# Changes to a minibinder against an N-acetyltransferase domain-containing protein

Target, an N-acetyltransferase domain-containing protein (possibly a single domain of it): MSLPFPRIGRPGAAPTLSTPRLVLRPPQTADWDAYRQIMTGPRATHMGGPFGANVAWGMFMADMWGWAVTGAGALTITRAEDGIAVGQVVLNDIPAFPDLELGWMLYDGHEGHGYATEAAAAFLDWIRRELRPASLVSYVSPDNAGSAGVARRLGGEEDVTADRPDPADLVFRHVGDPR

Starting minibinder, 73 residues: MTFKEILREVADDLLDEVEERYGDDISDEQWEEIEEFKETVIEDFAGLKSNNKSRLKLYAAKVLFAFALTKVN

Predicted complex (target, then binder):
Amino acid sequence: MSLPFPRIGRPGAAPTLSTPRLVLRPPQTADWDAYRQIMTGPRATHMGGPFGANVAWGMFMADMWGWAVTGAGALTITRAEDGIAVGQVVLNDIPAFPDLELGWMLYDGHEGHGYATEAAAAFLDWIRRELRPASLVSYVSPDNAGSAGVARRLGGEEDVTADRPDPADLVFRHVGDPR
Amino acid sequence: MTFKEILREVADDLLDEVEERYGDDISDEQWEEIEEFKETVIEDFAGLKSNNKSRLKLYAAKVLFAFALTKVN
């Protein structure tokens, strides 16, 4: 084990954050239908899917309950003008992960508008300000150029020495020094 | 090791850590629920056809961990 668990240490309520175009809000059970469509479909391939419905439900619940139990979880990305959910950002504080992880996912049809970068930047700023972790990374499959682009636009620096889930993963460091 | 055996090792290691930190705050009945859910997670993830085994391990751990922590009093 590389880090104490939990790394950021405070169960609590999920925040609500705003950007010029987006509201990042706590996940709601009503988000399940859109989440399920992604996670049980072909878009989930980069994450190890498609997943079965039970697995997808478990992951959805983990993202929702994480705030209350660990102080880290997901926020649903919604458009400010009409409330339409377009994806999520997530903070993973899980012992099996080598480090604290920032992730993002857009739902089908919402790619190409800069939403992932805009949302992840706001969440990252909140994490740095309010949680002040000693270390924070994103793990990105080498075949996922879109997510690598997002990580770089967030100011993430590639860390070639960090522990990672898969030897082929890229690691983008947002906070802390290389290990 | 088979992938199912790898998933079990990850799950068992995770729950050892939960017990170490929170064991006094989880009842025997709740622990039994956690063990039953562990088996469900292992079976569901082992049944997936993905080649991305490293991510499946992380997500199995994530799902099990979140469930286990909902039982801490």

The site combined target helices, including the stretch from V55 to T70, with loops around G48, P95 and D166. The binder's third helix lay across it, with R55 and K62 forming salt bridges to the target's D169 and D63, respectively. The loop before that helix met the target's G48 and F51, while binder helix 1 reached the target's P95 and N-terminal segment.

All structures and effects here were computed rather than measured, each effect resting on how a model rated the predicted interface. Every step started from the best design so far, called the template.

## Step 1: S50T/N52R/Y59N

S50T/N52R/Y59N was expected to hurt greatly and was dropped. In the binder's loop, T50 lost serine's hydrogen bond to the backbone of target G48, and R52 left G48 to bond with target S141. On helix 3, Y59 had rested against the target's M47, F51 and M59. The smaller asparagine bonded to the M47 backbone but no longer reached F51, so the new polar contacts may not have repaid the lost packing.

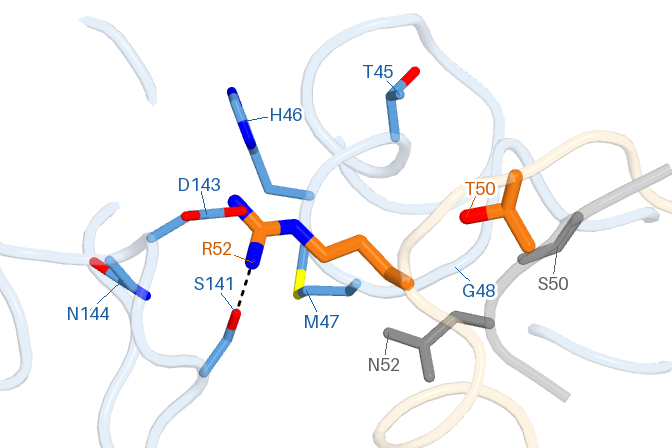
N52R and S50T near target H46, M47, G48 and S141, with old side chains in gray, new ones in orange and target residues in blue. These views use one predicted model apiece and draw its polar contacts as dashes; the text goes by what most predictions agree on, which may be fewer bonds.

## Step 2: S54N/L58A/Y59M

By the model, S54N/L58A/Y59M was less likely to bind, and the template stood. N54 lost serine's hydrogen bond to the backbone of target P165. L58 had filled the space by the target's A96, F97 and P165, whereas alanine reached only F97, and the binder's new M59 merely grazed its neighbours. Helix 3 probably fitted more loosely, though no single change could be blamed.

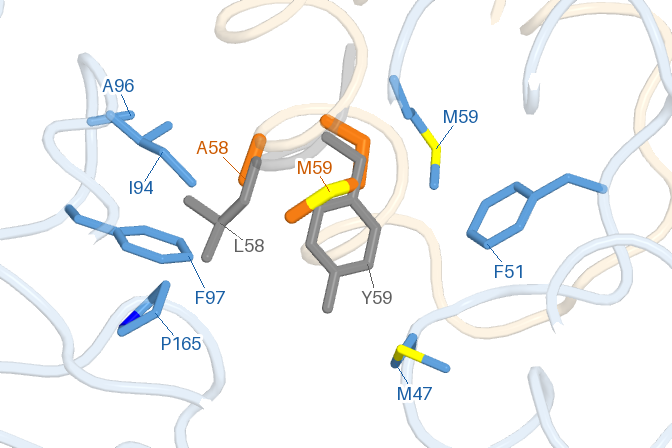
Y59M and L58A with target M47, F51, M59, A96, F97 and P165.

## Step 3: K62S/F65L/L69A

K62S/F65L/L69A made binding far less likely in the model and was discarded. On helix 3, K62 had paired with target D63 and hydrogen-bonded to target N92. F65 had nestled among the target's F5, T70, I94 and P95, and L69 had touched target V69. The variant could not be placed reliably, plausibly because the smaller side chains removed both a charge pair and much nonpolar surface.

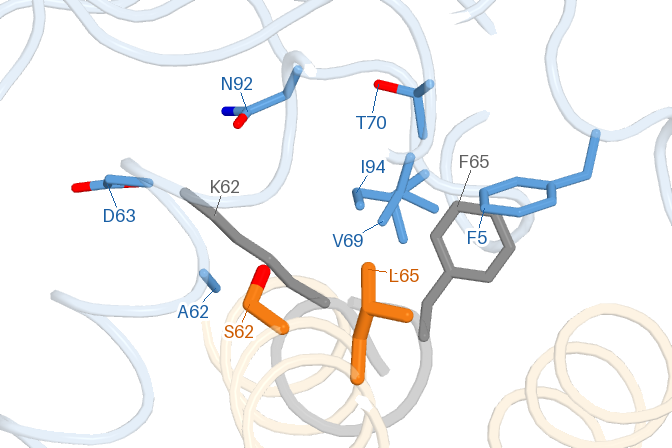
K62S and F65L with target F5, D63, T70, N92 and I94.

## Step 4: L14E/L56T/L69S

L14E/L56T/L69S was expected to help and became the template. On helix 1, E14 kept leucine's contact with target P95 and added a hydrogen bond to the backbone of target A96. On helix 3, T56 gave up target F51 but bonded to the backbone of target G48, while S69 still touched target V69. Polar side chains may have suited these loop backbones.

The binder also shifted. Its R21 paired with target D93, close to the like-charged target R7, while its R21, S54 and R55 lost polar links to the target's F5, P165 and D169, respectively.

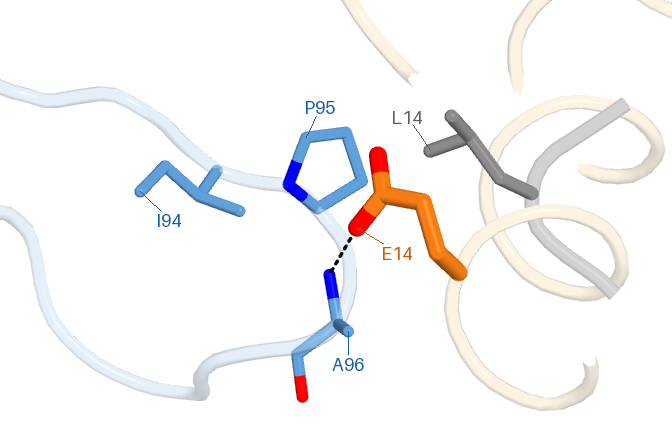
L14E beside target I94, P95 and A96.

## Step 5: D13V/S54W

The model made D13V/S54W much less likely to bind, so it was set aside. D13 on helix 1 had only brushed target A96, but S54, early in helix 3, had sat against target D166 and hydrogen-bonded to target D169. No dependable complex emerged. Tryptophan may have been too bulky for a position so close to that loop.

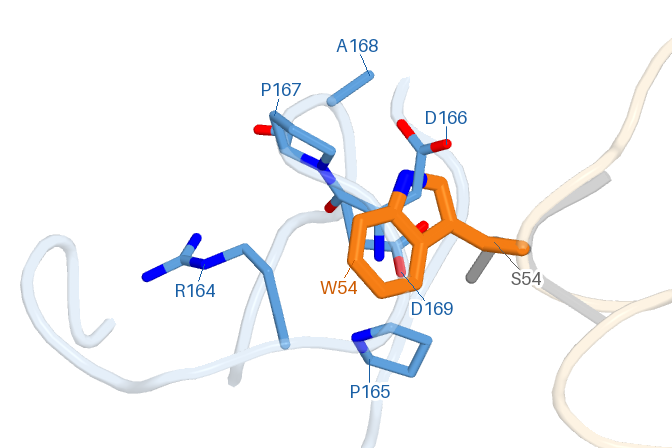
S54W, laid onto the earlier design's pose, with the target's R164 through D169.

## Step 6: K49P/N51K/Y59Q

K49P/N51K/Y59Q was expected to hurt badly and was not kept. Binder loop position 49 stayed marginal as proline. N51 had hydrogen-bonded with the target's T45 and H46, whereas lysine only leaned on T45. Q59 retained the target's F51 and M59 but lost M39. The binder's S50 also lost hydrogen bonds, and its K57 a salt bridge to target D166, suggesting a disturbance beyond the changed positions.

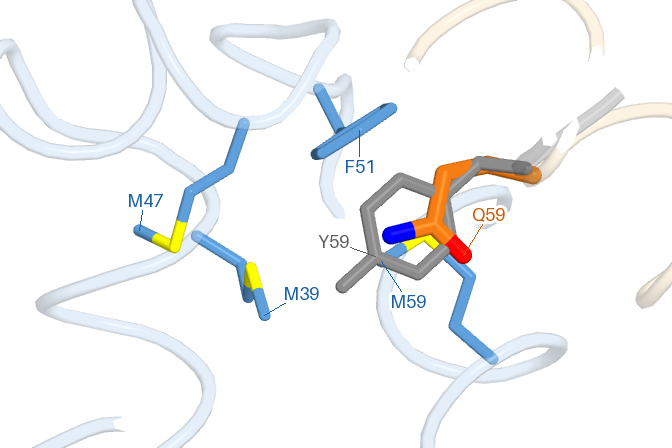
Y59Q among target M39, M47, F51 and M59.

## Step 7: N52R/R55I

With N52R/R55I, modelled binding became far less likely, and the template stayed. R52 kept asparagine's bond to the backbone of target H46 and added a hydrogen bond to target S141 and salt bridges to the target's D166 and D169. I55 lay against the target's M47 and P165 but could not replace arginine's salt bridge, which in this template went to target E101. A positive charge in the loop apparently did not substitute for one on helix 3.

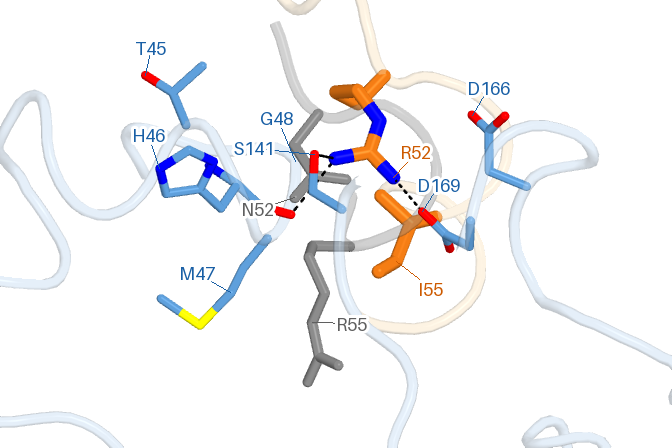
N52R and R55I with target H46, M47, S141, D166 and D169.

## Step 8: F37M/R55I

F37M/R55I was expected to hurt severely and was left behind. F37 on helix 2 had made no consistent contact with the target, while R55 had touched target M47 and paired with target E101. The variant's placement was uncertain. Loss of the arginine was a likely cause, although replacing F37 could also have unsettled the binder's own fold.

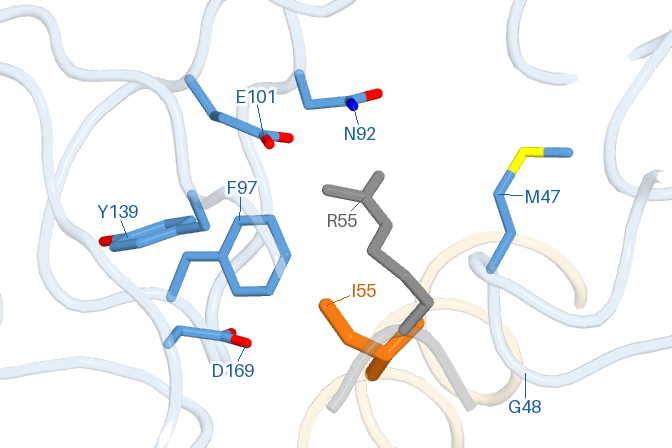
R55I with target M47, E101, Y139 and D169.

## Step 9: D13R/A66V

D13R/A66V was more likely to bind, by the model, and was carried forward. On helix 3, valine kept alanine's contact with target A62 and extended to target W65, plausibly filling spare nonpolar space. D13 had skimmed target A96, and R13 had no lasting partner, though an effect of its charge remained possible. The binder moved, so that its S54 hydrogen-bonded to the target's P165 backbone and D166, and its R21 left the target's R7, D93 and P95.

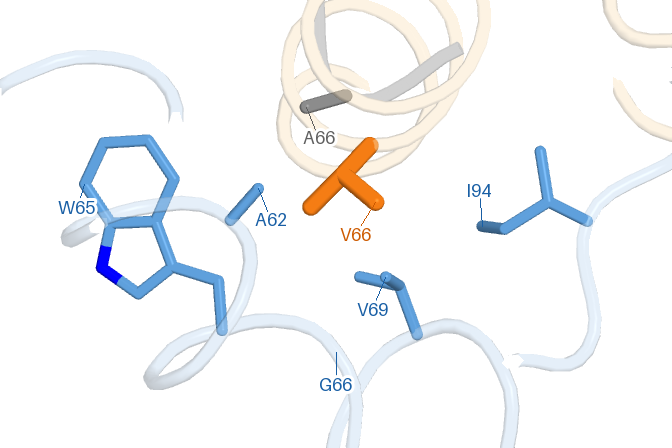
A66V beside target A62, W65, G66 and V69.

## Step 10: N52K/R55L

N52K/R55L was expected to hurt and was not adopted. N52 had hydrogen-bonded to the target's H46 backbone and S141, while lysine simply rested on the target's H46 and G48. L55 touched the target's M47 and P165 but forfeited the salt bridge to target D169. Packing seemed a poor exchange for polar contacts in this acidic corner of the site.

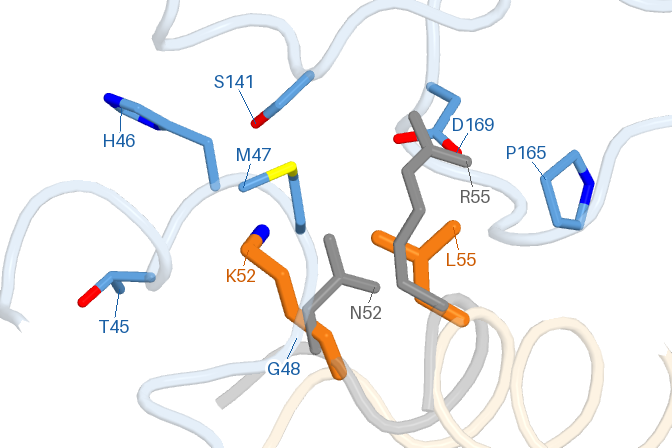
R55L and N52K with target H46, M47, S141, P165 and D169.

## Step 11: E14M/K62L

E14M/K62L came out of the model far less likely to bind and was dropped. No trustworthy placement was found, so only the old contacts could be read. Methionine could not reproduce the hydrogen bond from E14 to target A96, and leucine offered nothing to the target's D63 and N92, the polar partners of K62. Leaving that aspartate beside a nonpolar group may have been costly.

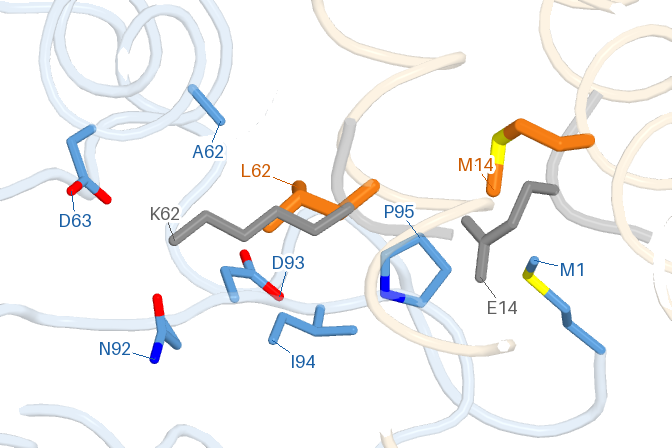
K62L and E14M with target A62, D63, N92, I94 and P95.

## Step 12: Y22I/K49N

Y22I/K49N was expected to hurt a great deal, and the template was retained. Y22 on helix 1 had grazed target V69, and loop residue K49 the target's G49 and P50. Neither replacement held a contact. Elsewhere, binder S54 let go of the target's P165 and D166, and binder R21 returned to the target's R7 and D93. These differences did not readily explain so large an effect.

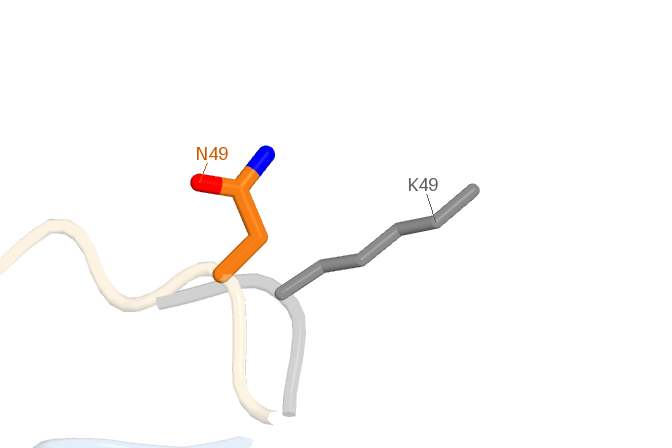
K49N, with no target residue near enough to be drawn.

## Step 13: E14P/K62N

By the model, E14P/K62N was much less likely to bind, and it went no further. Its position on the target was unresolved. Proline removed the glutamate that had bonded to target A96 and may have distorted helix 1. Asparagine, though polar, lacked the reach and charge with which K62 had engaged target D63.

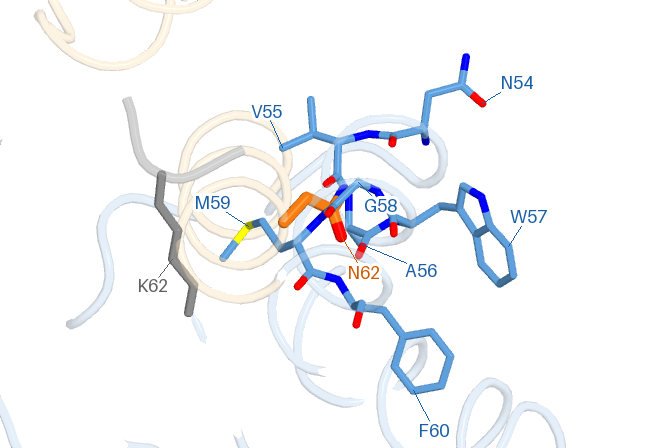
K62N, laid onto the earlier design's pose, with the target's N54 through F60.

## Step 14: R13D/N51T/L58A

R13D/N51T/L58A was expected to hurt sharply and was discarded. It gave no reliable complex. Neither R13 nor N51 had held a steady contact in the template, whereas L58 had fitted against the target's A96, F97 and P165. Lost leucine packing would agree with step 2, but L58A was never tried alone, and R13D also undid part of step 9.

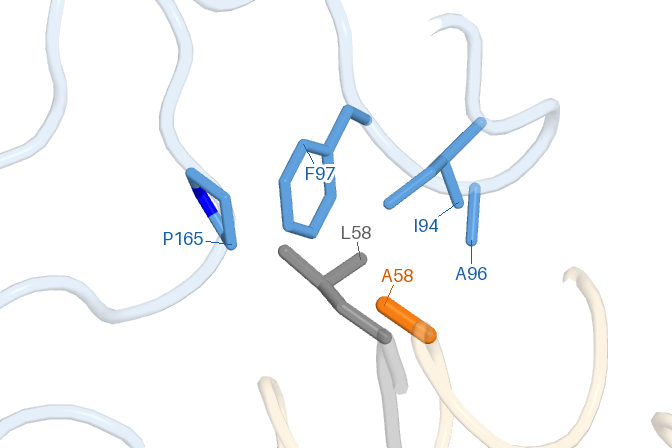
L58A with target I94, A96, F97 and P165.

## Step 15: E14F/R55M

E14F/R55M left the design far less likely to bind, according to the model, and was not kept. Nonpolar side chains replaced both the glutamate that had bonded to target A96 and the arginine that had paired with target D169. The variant found no convincing placement. Since leucine had been tolerated at binder position 14, the missing arginine was perhaps the larger problem.

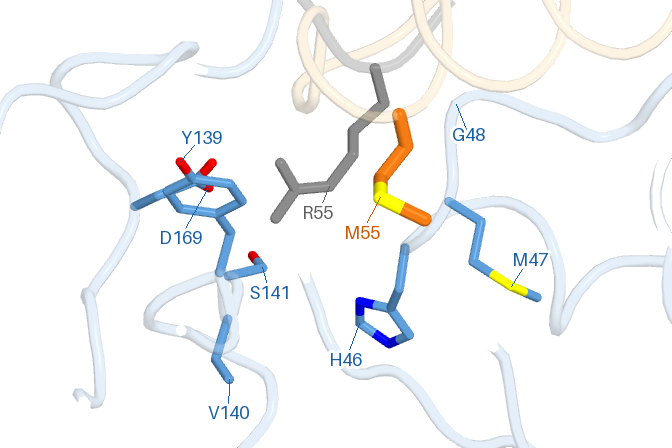
R55M with target H46, M47, Y139, S141 and D169.

## Step 16: Y59R/S69L

Y59R/S69L was expected to help and became the template. Y59 had lain against the target's M47, M59 and F97. Arginine stretched along the target's F51 and M59 and hydrogen-bonded to the M47 backbone, a combination suited to its long stem and polar tip. L69 restored the starting residue and, like serine, touched target V69. Binder F45 and T56 also gained packing against target M59 and G48, respectively. Either change could have contributed.

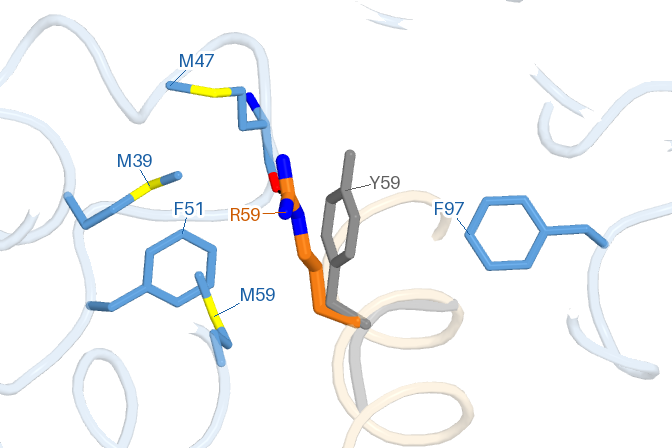
Y59R among target M39, M47, F51, M59 and F97.

## Step 17: S50A/N52K/V66Q

The model rated S50A/N52K/V66Q far less likely to bind, and it was dropped. The loop changes removed the side chains that had hydrogen-bonded to the target's G48 backbone and S141. Glutamine put a longer, polar group where V66 had met the target's A62 and W65. With no dependable structure for the variant, these possible costs could not be separated.

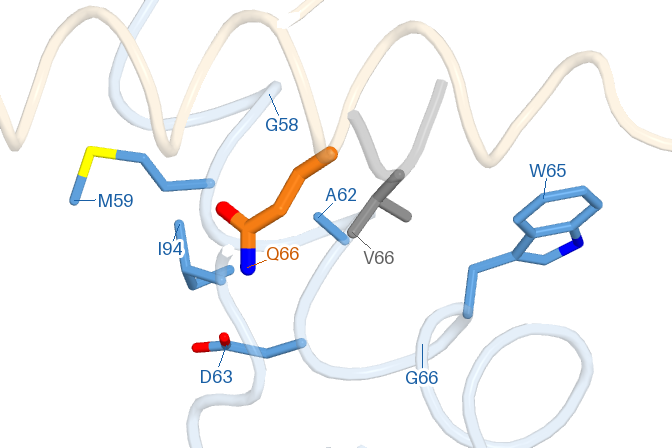
V66Q with target A62, D63, W65 and G66.

## The final design

The best design overall came from step 16: MTFKEILREVADRELDEVEERYGDDISDEQWEEIEEFKETVIEDFAGLKSNNKSRTKLRAAKVLFVFALTKVN

It carried D13R/L14E/L56T/Y59R/A66V, with position 69 back at leucine. By the model it was far more likely to bind than the starting design, and its interface was predicted with confidence.

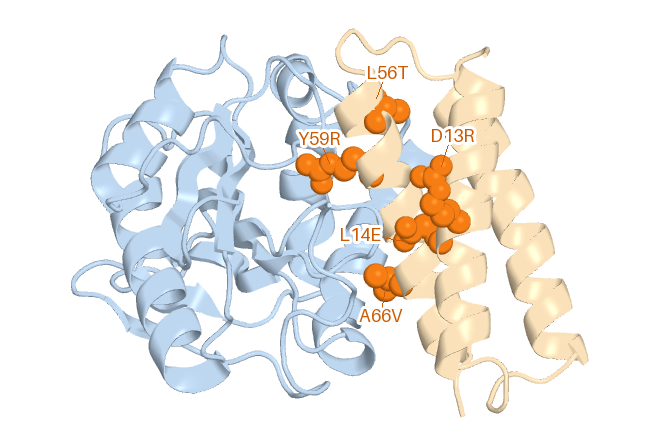
The whole final complex, with the target in pale blue, the binder in pale orange and side chains that differ from the start as orange spheres.

## What the predictions favored for this target

Changes always came in groups, so preferences at single positions remained inferences. Binder helix 3 carried most of the interface, and the predictions favored long, positive side chains on it: K62 for the target's D63 and N92, and R55 for the target's D169 or E101. At binder position 59, arginine combined a backbone hydrogen bond with packing against target F51, while asparagine and glutamine each managed only part of that.

Around these charges, the favored binder residues were nonpolar: L58 against target F97 and P165, V63 against target G58 and M59, F65 against target F5 and I94, and V66 against target A62 and W65. The target's loops were met by hydrogen-bonding side chains, with binder E14 at target A96, S50 and T56 at target G48, N52 at target S141, and a small S54 at target P165 and D166.

The predictions disfavored every design that removed the charge at binder position 55 or 62, cut L58 to alanine, enlarged S54, replaced S50 or E14, or put lysine or arginine at 52. Even binder residues with little target contact, such as Y22 and K49, could not be assumed free to change.